Reading an antibody interface on an M48 family peptidase

The surface this antibody covers is mostly helical and rich in charged side chains, with two tyrosines and a short loop among them. It belongs to the target, an M48 family peptidase from the TACK group. Every structure and binding effect described here is a prediction made by computer, not a measurement.

The target, possibly one domain of the full protein: MKEIRAVLDELKKELGMERRIRVELREMKVKAASVSIKKGVIRLNRYIVSNSEEKCIRYLILHELAHLKLGSTIHGDEFYKVIYSVMDRNDVEDAERRIVKSLMKLNGLSPF

The starting antibody Fv, numbered sequentially along each chain: VH: QVQLQHSGGGLEQPGGSLRISCAASGFSVSNHRMSWVRQAPGKGLQWVSTISGSEGSTHYADSVRGRFTVSRDTSKNMVYLQMNSLRVEDTALYYCVKRVLGVDFWGQGTLVTVSS VL: DIQMTQSPATLSVSPGETVTLSCRASQSVRFFGAWYRHKAGQAPMILVSGASDLQSGAPARFSGSGYGTEFTLTITSLQSEDFAVYYCLQTYSDVWTFGQGTKVEVK

Co-folded model of the target and the binder:
């Protein structure tokens, strides 16, 4: 958890965010992460965090921070402007692909 | 606070070599695209090279391909441009740039002069 | 490579006027368009990124718009420091491409 807090703090600094934000690990089946915008809580899938590289974990945190920053769960151009302001586009695409594969494994599906 | 500090500029002869450097702070160079942009006297801005992503993929302008090599040392958070087979037209102020969408950060630039 | 073509090449105007500069990409670059002002003897200054996002330190009289292949920079109430060369830039590809520049000069 200290590594996750360090990544969160780094990303908050890069995004100019000062809001207090909590991060929780949860058992999840369908989602890799979620956020409560009102409460300022980011929830990360325990399986994904345990089985993923730092790049993927960084992306998950950044993904939910973008929703907090924008106050919206919409994945439009403004959402991706926030994402790409911090993380390289190629790394984002690679992280997304790896997270989907990990979710498929969690649910007993083949990513072939 | 994002900062980009240049070093290594100077005077060289045509055919010579020079390495210029960019020290980054406030972010990790391995998480962002880092570019070199130059401006020759009386000319517009010209992109030179990029090193990007966790894989460290490199790309070059045609005018420098095969002569210049961009690299980085992620442990020191440094970006380098090795310039070989220098030509008079490589004379320019060279900028290291953190390449992101919403925020661009430019170093102060370092002057490279190539004169016969 | 993606070509960025600016128009006009030169614009002669008086202070206080509103001007619009144009930039066209040879293929879609989505929202990855940016604008710079370059005053003689100074480093380039970013004005707009993400097609329309006014940058910190850029005066409020600047605004950008566009998507895909067409981008514009508008300067309302042009000031003396705005007589400069303006560059558009695409950062969509791994190969950056600047436009050739638009010189805004006093009439």
């Amino acid at each position: 958890m200290k590594e996750i807090r360090a990544v969160l703090d780094e990303l908050k600094k890069e995004l100019g965010m000062e809001r207090r934000i909590r991060v929780e690990l949860r058992e999840m089946k369908v989602k890799a992460a979620s956020v409560s915008i009102k409460k300022g809580v980011i929830r990360l899938n325990r399986y994904i965090v345990s089985n993923s590289e730092e790049k993927c974990i960084r992306y998950l945190i950044l993904h939910e921070l973008a929703h907090l920053k924008l106050g919206s769960t919409i994945h439009g151009d403004e959402f991706y402007k926030v994402i790409y302001s911090v993380m390289d586009r190629n790394d984002v695409e690679d992280a997304e692909r790896r997270i989907v594969k990990s979710l498929m494994k969690l649910n007993g599906l083949s990513p072939f | 606070q994002v900062q980009l500090q240049h070093s290594g500029g100077g005077l060289e002869q045509p055919g010579g070599s020079l390495r210029i450097s960019c020290a980054a702070s406030g972010f990790s160079v391995s998480n962002h695209r880092m570019s070199w942009v130059r401006q020759a006297p009386g000319k517009g801005l010209q992109w030179v090279s990029t090193i990007s992503g966790s894989e460290g993929s490199t790309h070059y302008a045609d005018s420098v391909r095969g002569r210049f090599t961009v690299s980085r040392d992620t442990s020191k958070n440094m970006v380098y441009l090795q310039m070989n087979s220098l030509r008079v037209e490589d004379t320019a102020l060279y900028y290291c740039v953190k390449r992101v969408l919403g925020v661009d950060f430019w170093g102060q630039g370092t002057l490279v002069t190539v004169s016969s | 490579d993606i070509q960025m073509t600016q128009s006009p090449a030169t614009l002669s105007v008086s202070p206080g006027e509103t001007v619009t500069l144009s930039c066209r990409a040879s293929q879609s670059v989505r929202f990855f368009g940016a604008w710079y002002r370059h005053k003689a003897g100074q480093a380039p200054m970013i004005l707009v990124s993400g097609a329309s996002d006014l940058q910190s330190g850029a005066p409020a009289r600047f605004s950008g718009s566009g998507y895909g292949t067409e981008f514009t920079l508008t300067i309302t109430s042009l000031q003396s420091e705005d007589f400069a060369v303006y560059y558009c830039l695409q950062t969509y590809s791994d190969v950056w491409t600047f436009g050739q520049g638009t010189k805004v000069e006093v009439k």

Initially, heavy R33 forms a salt bridge with target D88, heavy S54 hydrogen-bonds to target K55 and D91, and CDR-H3 and the light chain share the helix carrying target K81 and Y84. Each mutant is made from, and compared with, the best design so far, called the reference.

What happens when heavy G53L, heavy L101P and light Y92F are combined?

Prediction: The mutant is expected to be a much weaker binder, and it cannot be placed reliably on the target. In the reference, heavy L101 in CDR-H3 rests against target K81 and Y84. Proline could shrink that contact and bend the loop, though the other mutations may contribute.

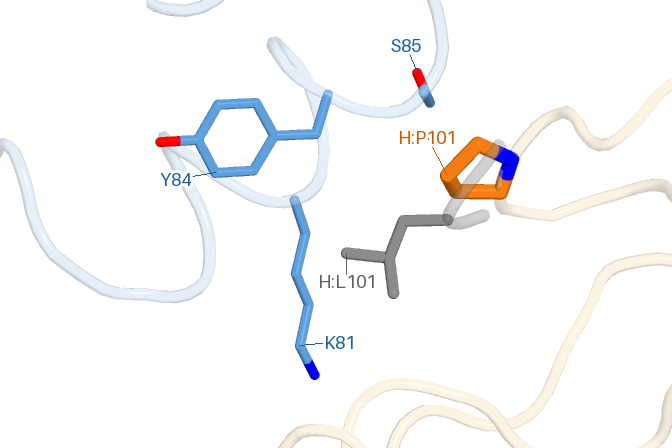
Heavy L101P overlaid on the reference pose, with the old side chain gray, the new one orange and target K81, Y84 and S85 blue. Each close-up shows one of several predicted models, with close polar atoms joined by dashes; some don't hold up in repeat predictions, and the text doesn't count them.

Does heavy F27Y, which adds a hydroxyl in CDR-H1, make a difference?

Prediction: It is predicted to diminish binding, and the pose becomes uncertain. Heavy F27 has no consistent contact with the target, so the contacts do not explain this.

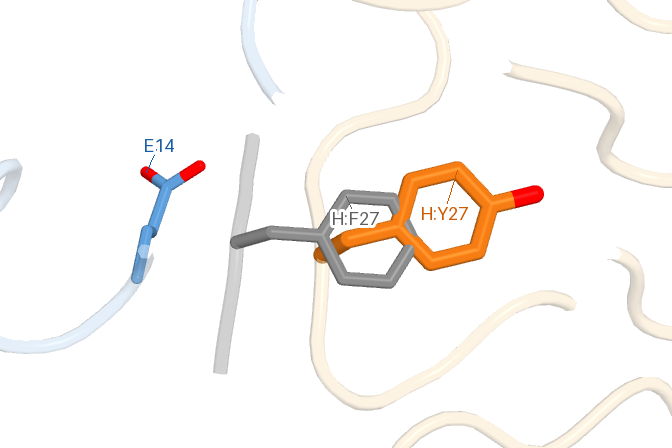
Heavy F27Y with target E14.

What does heavy R33A in CDR-H1 do?

Prediction: The modelled interface improves greatly, and this mutant becomes the reference. Alanine gives up the salt bridge and simply sits against target D88, in the short loop. Heavy R99 takes over the bridge, heavy G53 gains a backbone hydrogen bond to target D91, and heavy S54 settles against target K55. Removing the long side chain probably lets the surrounding loops fit better.

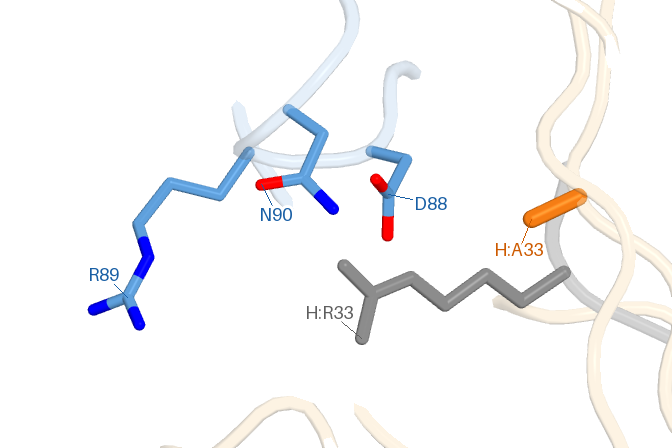
Heavy R33A with target D88, R89 and N90.

How does a mutant with heavy K98S, light D53N and light Y92T fare?

Prediction: The modelled interface deteriorates sharply, leaving no dependable pose. Light D53 in CDR-L2 has a salt bridge to target K81 that neutral asparagine cannot keep, and threonine offers less surface than light Y92 lays against target R89. Either loss could matter.

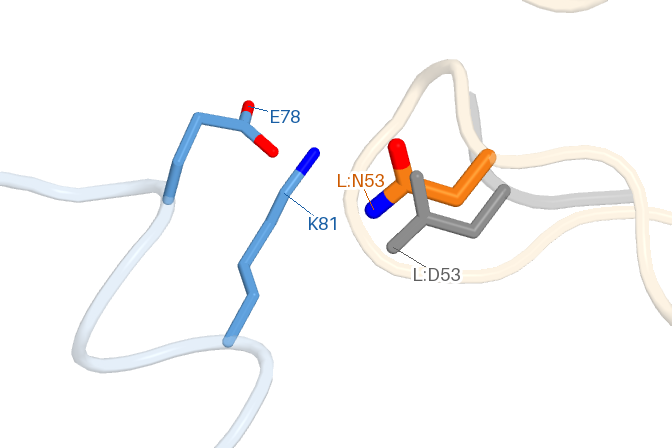
Light D53N overlaid on the reference pose, with target E78 and K81.

What about light D53H with light Y92D?

Prediction: This pair is predicted to diminish binding greatly, and its placement is unclear. Histidine removes the negative charge facing target K81. Aspartate might seem a natural partner for target R89, but it sacrifices the tyrosine ring in CDR-L3.

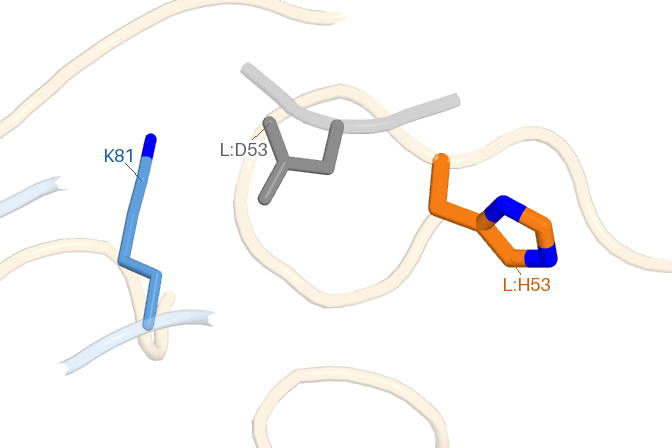
Light D53H overlaid on the reference pose, with target K81.

What follows from heavy S52F, light F31I and light G50A?

Prediction: A far weaker binder is expected, with no trustworthy pose. In the reference, light F31 in CDR-L1 spreads across target D77, Y80, K81 and Y84, and light G50 makes a backbone hydrogen bond to target K81. Branched isoleucine may cover this patch poorly, while the two enlarged side chains may crowd their surroundings.

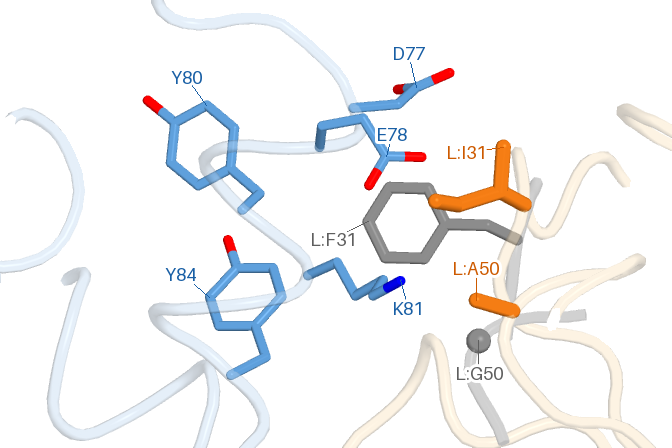
Light F31I and G50A with target D77, Y80, K81 and Y84.

How do heavy S52G and light R30L affect the complex?

Prediction: The modelled interface deteriorates severely, and the new contacts cannot be read. Light R30 in CDR-L1 forms a salt bridge with target D77 while lying near the like charge of target R89. Leucine removes both attraction and repulsion, and glycine may also loosen CDR-H2.

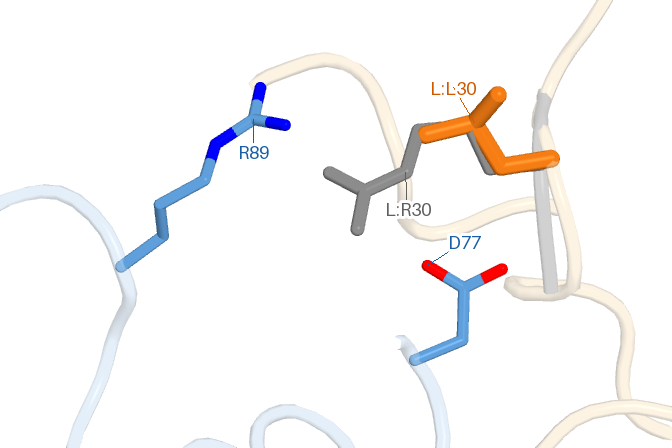
Light R30L overlaid on the reference pose, with target D77 and R89.

What if heavy A33Y accompanies light F32V and light G50W?

Prediction: The mutant is expected to be a much weaker binder, with an uncertain pose. Tyrosine returns bulk beside target D88, valine removes a ring that lies against target Y84, and tryptophan needs room where glycine approaches target K81. Any of these could spoil the fit.

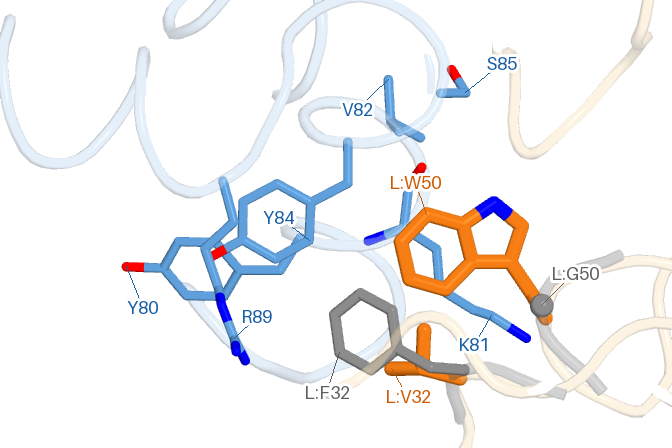
Light G50W and F32V overlaid on the reference pose, with target K81, Y84 and R89.

Where do heavy N31W, heavy R99N and light R30S lead?

Prediction: They are predicted to diminish binding greatly, and no clear pose emerges. Both replaced arginines make salt bridges in the reference, heavy R99 to target D88 and light R30 to target D77. Their loss is a plausible cause, and it obscures the effect of tryptophan near target R58.

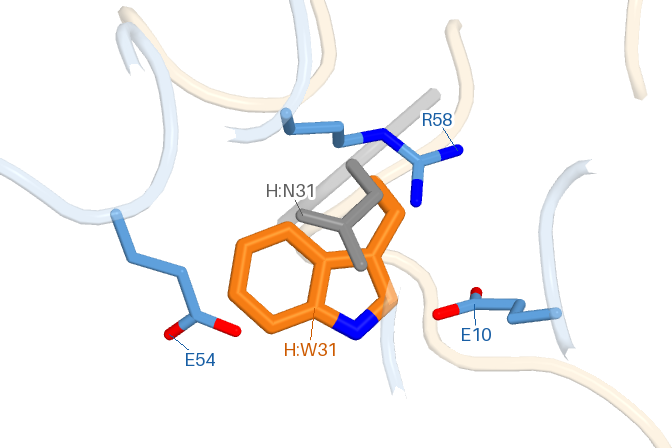
Heavy N31W overlaid on the reference pose, with target E10, E54 and R58.

What is the effect of heavy H32I, S54K and V100H?

Prediction: The modelled interface deteriorates badly, without a reliable pose. Isoleucine cannot reproduce the hydrogen bond from heavy H32 to the backbone of target V86. In CDR-H2, lysine replaces a small hydrogen-bonding partner of target D91 and may repel target K55.

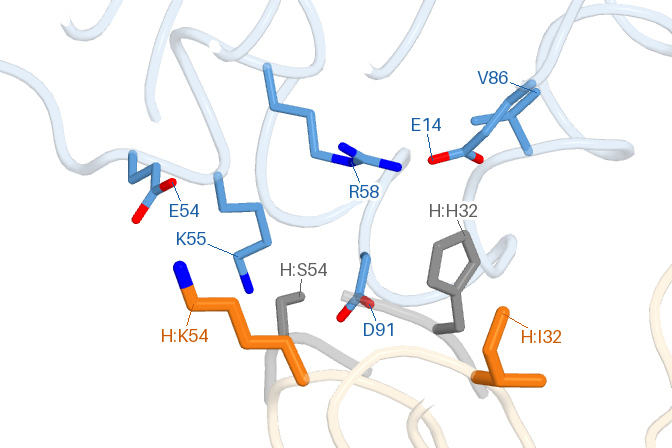
Heavy S54K and H32I with target K55, R58, V86 and D91.

How does the antibody respond to heavy S54R, light R30P and light D53G?

Prediction: It is expected to be a far weaker binder, and its position is unresolved. The light mutations remove the charged partners of target D77 and K81. The new arginine could in principle pair with target D91, but it may be too large, or too close to target K55.

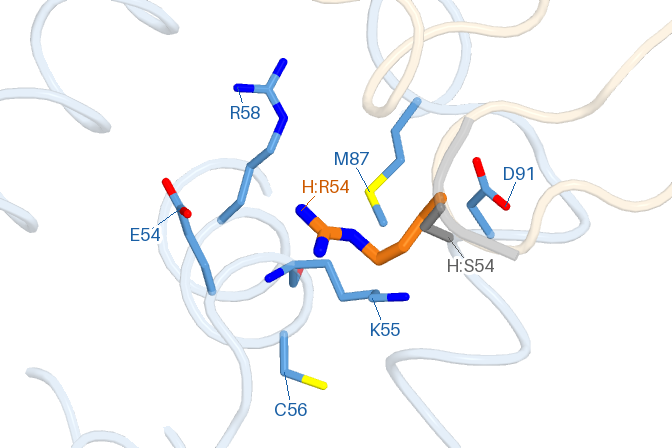
Heavy S54R overlaid on the reference pose, with target E54, K55, R58 and D91.

What comes of heavy S30R, H32Y and G53A?

Prediction: This mutant is expected to be a stronger binder and becomes the reference. Heavy Y32 trades histidine's bond to the target V86 backbone for packing against that residue and hydrogen bonds to target E14 and R58. Heavy R30 only grazes target E54, and heavy A53 keeps the backbone bond to target D91. Elsewhere, heavy E55 no longer sits near the like charge of target D94, while light Y67 loses a hydrogen bond to target D77. Tyrosine's longer reach may explain the gain, though it is not tested alone.

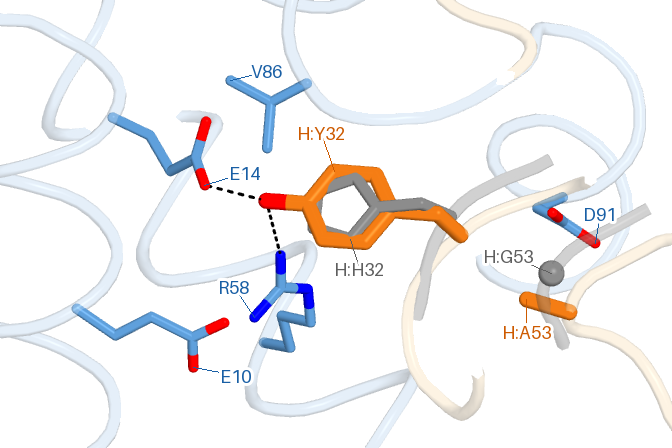
Heavy H32Y and G53A with target E14, R58, V86 and D91.

What does heavy R99N in CDR-H3 do by itself?

Prediction: It is predicted to diminish binding. Arginine both lies against target D88 and pairs with its charge, whereas asparagine makes no lasting contact. Heavy Y32 and L101 also lose their packing against target V86 and K81, respectively. New hydrogen bonds from heavy S52 to target D88 and heavy H59 to target N90 apparently do not compensate.

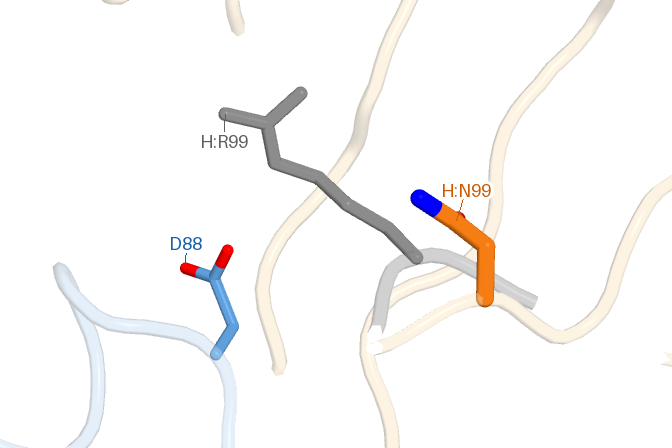
Heavy R99N with target D88.

How do heavy N31F, Y32H and V100T add up?

Prediction: The modelled interface holds about level. Heavy F31 extends asparagine's contact with target R58 to target E54 and K55. However, heavy H32 keeps only the bond to target E14, and heavy T100 merely brushes target Y84 and S85, where valine fits against target S85 and V86. Gains and losses may cancel, and the reference stays.

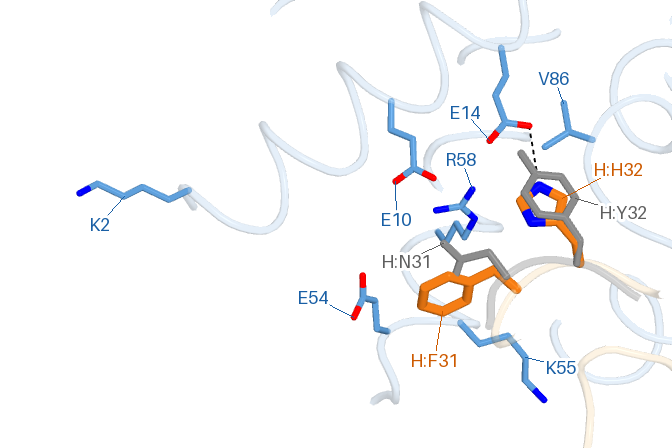
Heavy Y32H and N31F with target E14, E54, K55, R58 and V86.

What happens with heavy Y32H, A33R and A53G, each a return to the starting residue?

Prediction: A much weaker binder is expected. Heavy R33 regains its salt bridge to target D88 as heavy R99 loses its own, suggesting that the arginines compete. The hydrogen bonds from heavy position 32 to target R58 and heavy position 53 to target D91 also go, along with light F31's packing against target Y84 and light Y92's against target R89.

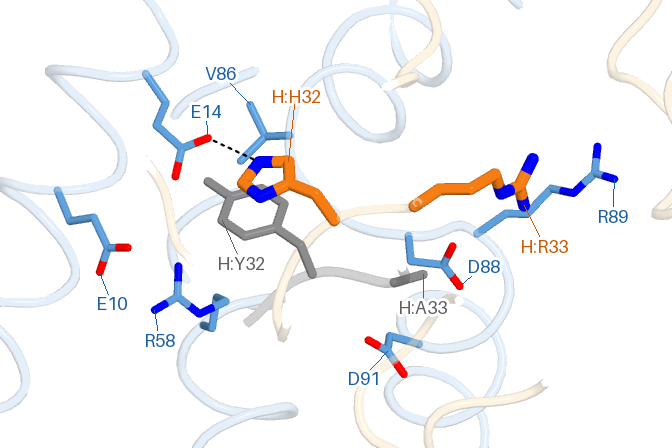
Heavy Y32H and A33R with target E14, R58, V86 and D88.

And what about pairing heavy N31F with heavy A53V?

Prediction: The pair is predicted to boost binding and is carried into the reference. Heavy F31 lies against target E54 as well as R58, heavy V53 adds packing against target K55 and D91 while keeping the backbone bond, and heavy R30 now forms a salt bridge with target E54. Charged side chains have nonpolar stems, which both new residues may exploit, but their separate contributions are unknown.

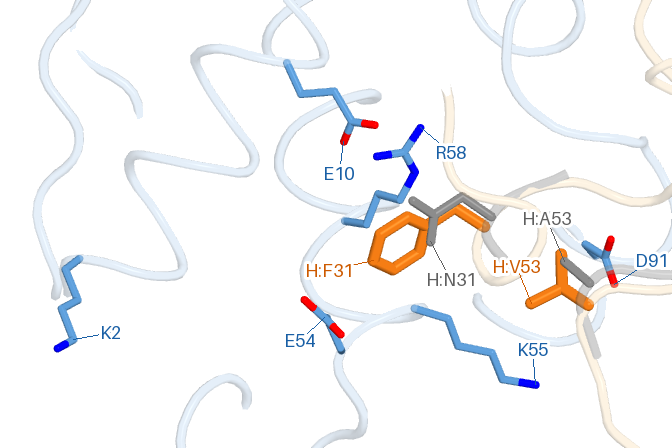
Heavy N31F and A53V with target E54, K55, R58 and D91.

What results from heavy Y32H, R99N and V100N?

Prediction: The modelled interface deteriorates greatly. Heavy H32 and N100 only skim the target where their predecessors fit against target V86, and heavy N99 lets go of target D88. Heavy K98 loses a salt bridge to target E14, and heavy S54 shifts its hydrogen bonding from target K55 to D91. A new bond from heavy S52 to target D88 seems a poor exchange.

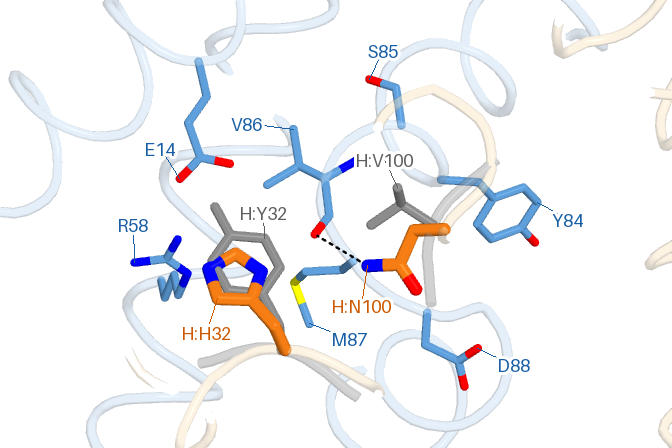
Heavy V100N and Y32H with target E14, R58, Y84, S85 and V86.

How does a mutant with light F31Q, D53E and D94S compare?

Prediction: It is expected to be a far weaker binder, with no settled pose. Glutamine removes the ring beside target Y80 and Y84, glutamate lengthens the partner of target K81, and serine may not reach target N90, to which light D94 hydrogen-bonds. The three effects cannot be separated.

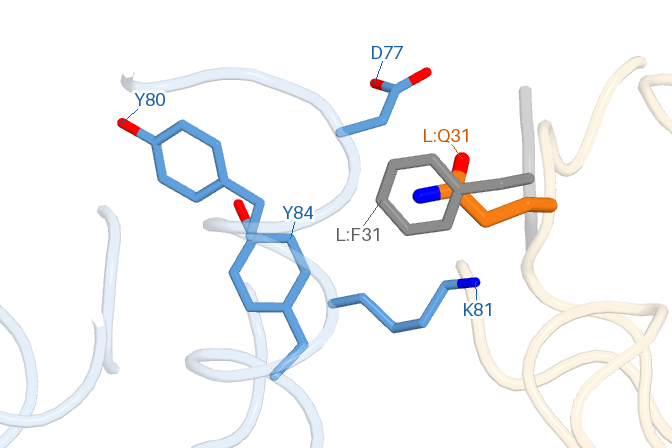
Light F31Q with target D77, Y80, K81 and Y84.

The best design overall carries heavy S30R, N31F, H32Y, R33A and G53V, with the light chain unchanged. It is expected to be a much stronger binder than the start, and its interface is modelled with confidence.

Its sequence: VH: QVQLQHSGGGLEQPGGSLRISCAASGFSVRFYAMSWVRQAPGKGLQWVSTISVSEGSTHYADSVRGRFTVSRDTSKNMVYLQMNSLRVEDTALYYCVKRVLGVDFWGQGTLVTVSS VL: DIQMTQSPATLSVSPGETVTLSCRASQSVRFFGAWYRHKAGQAPMILVSGASDLQSGAPARFSGSGYGTEFTLTITSLQSEDFAVYYCLQTYSDVWTFGQGTKVEVK

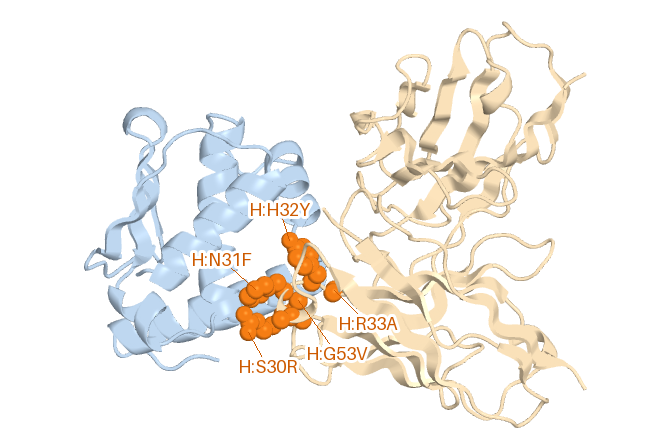
The final complex, with the target pale blue, the binder pale orange and side chains that differ from the start as orange spheres.

Against this target, the predictions favor a small side chain at heavy 33, leaving target D88 to an arginine at heavy 99. These two preferences rest on single mutations. Combined mutations support an arginine at heavy 30 for target E54, phenylalanine at heavy 31 against target E54 and R58, tyrosine at heavy 32 reaching target E14 and R58, and valine at heavy 53 beside target K55 and D91. The favored design also keeps a small polar heavy S54, a positive heavy K98 for target E14, and nonpolar heavy V100 and L101 along the target helix.

On the light chain, the predictions favor keeping the rings of F31 and F32 against target Y84 and that of light Y92 against target R89. They also favor retaining the tiny light G50, light D94 beside target N90, and the charges of light R30 and D53 opposite target D77 and K81. These positions change only in groups, so their individual importance is less certain. The changes to avoid are those that put bulk back at heavy 33, take the arginine from heavy 99, or strip the light chain of its rings and paired charges.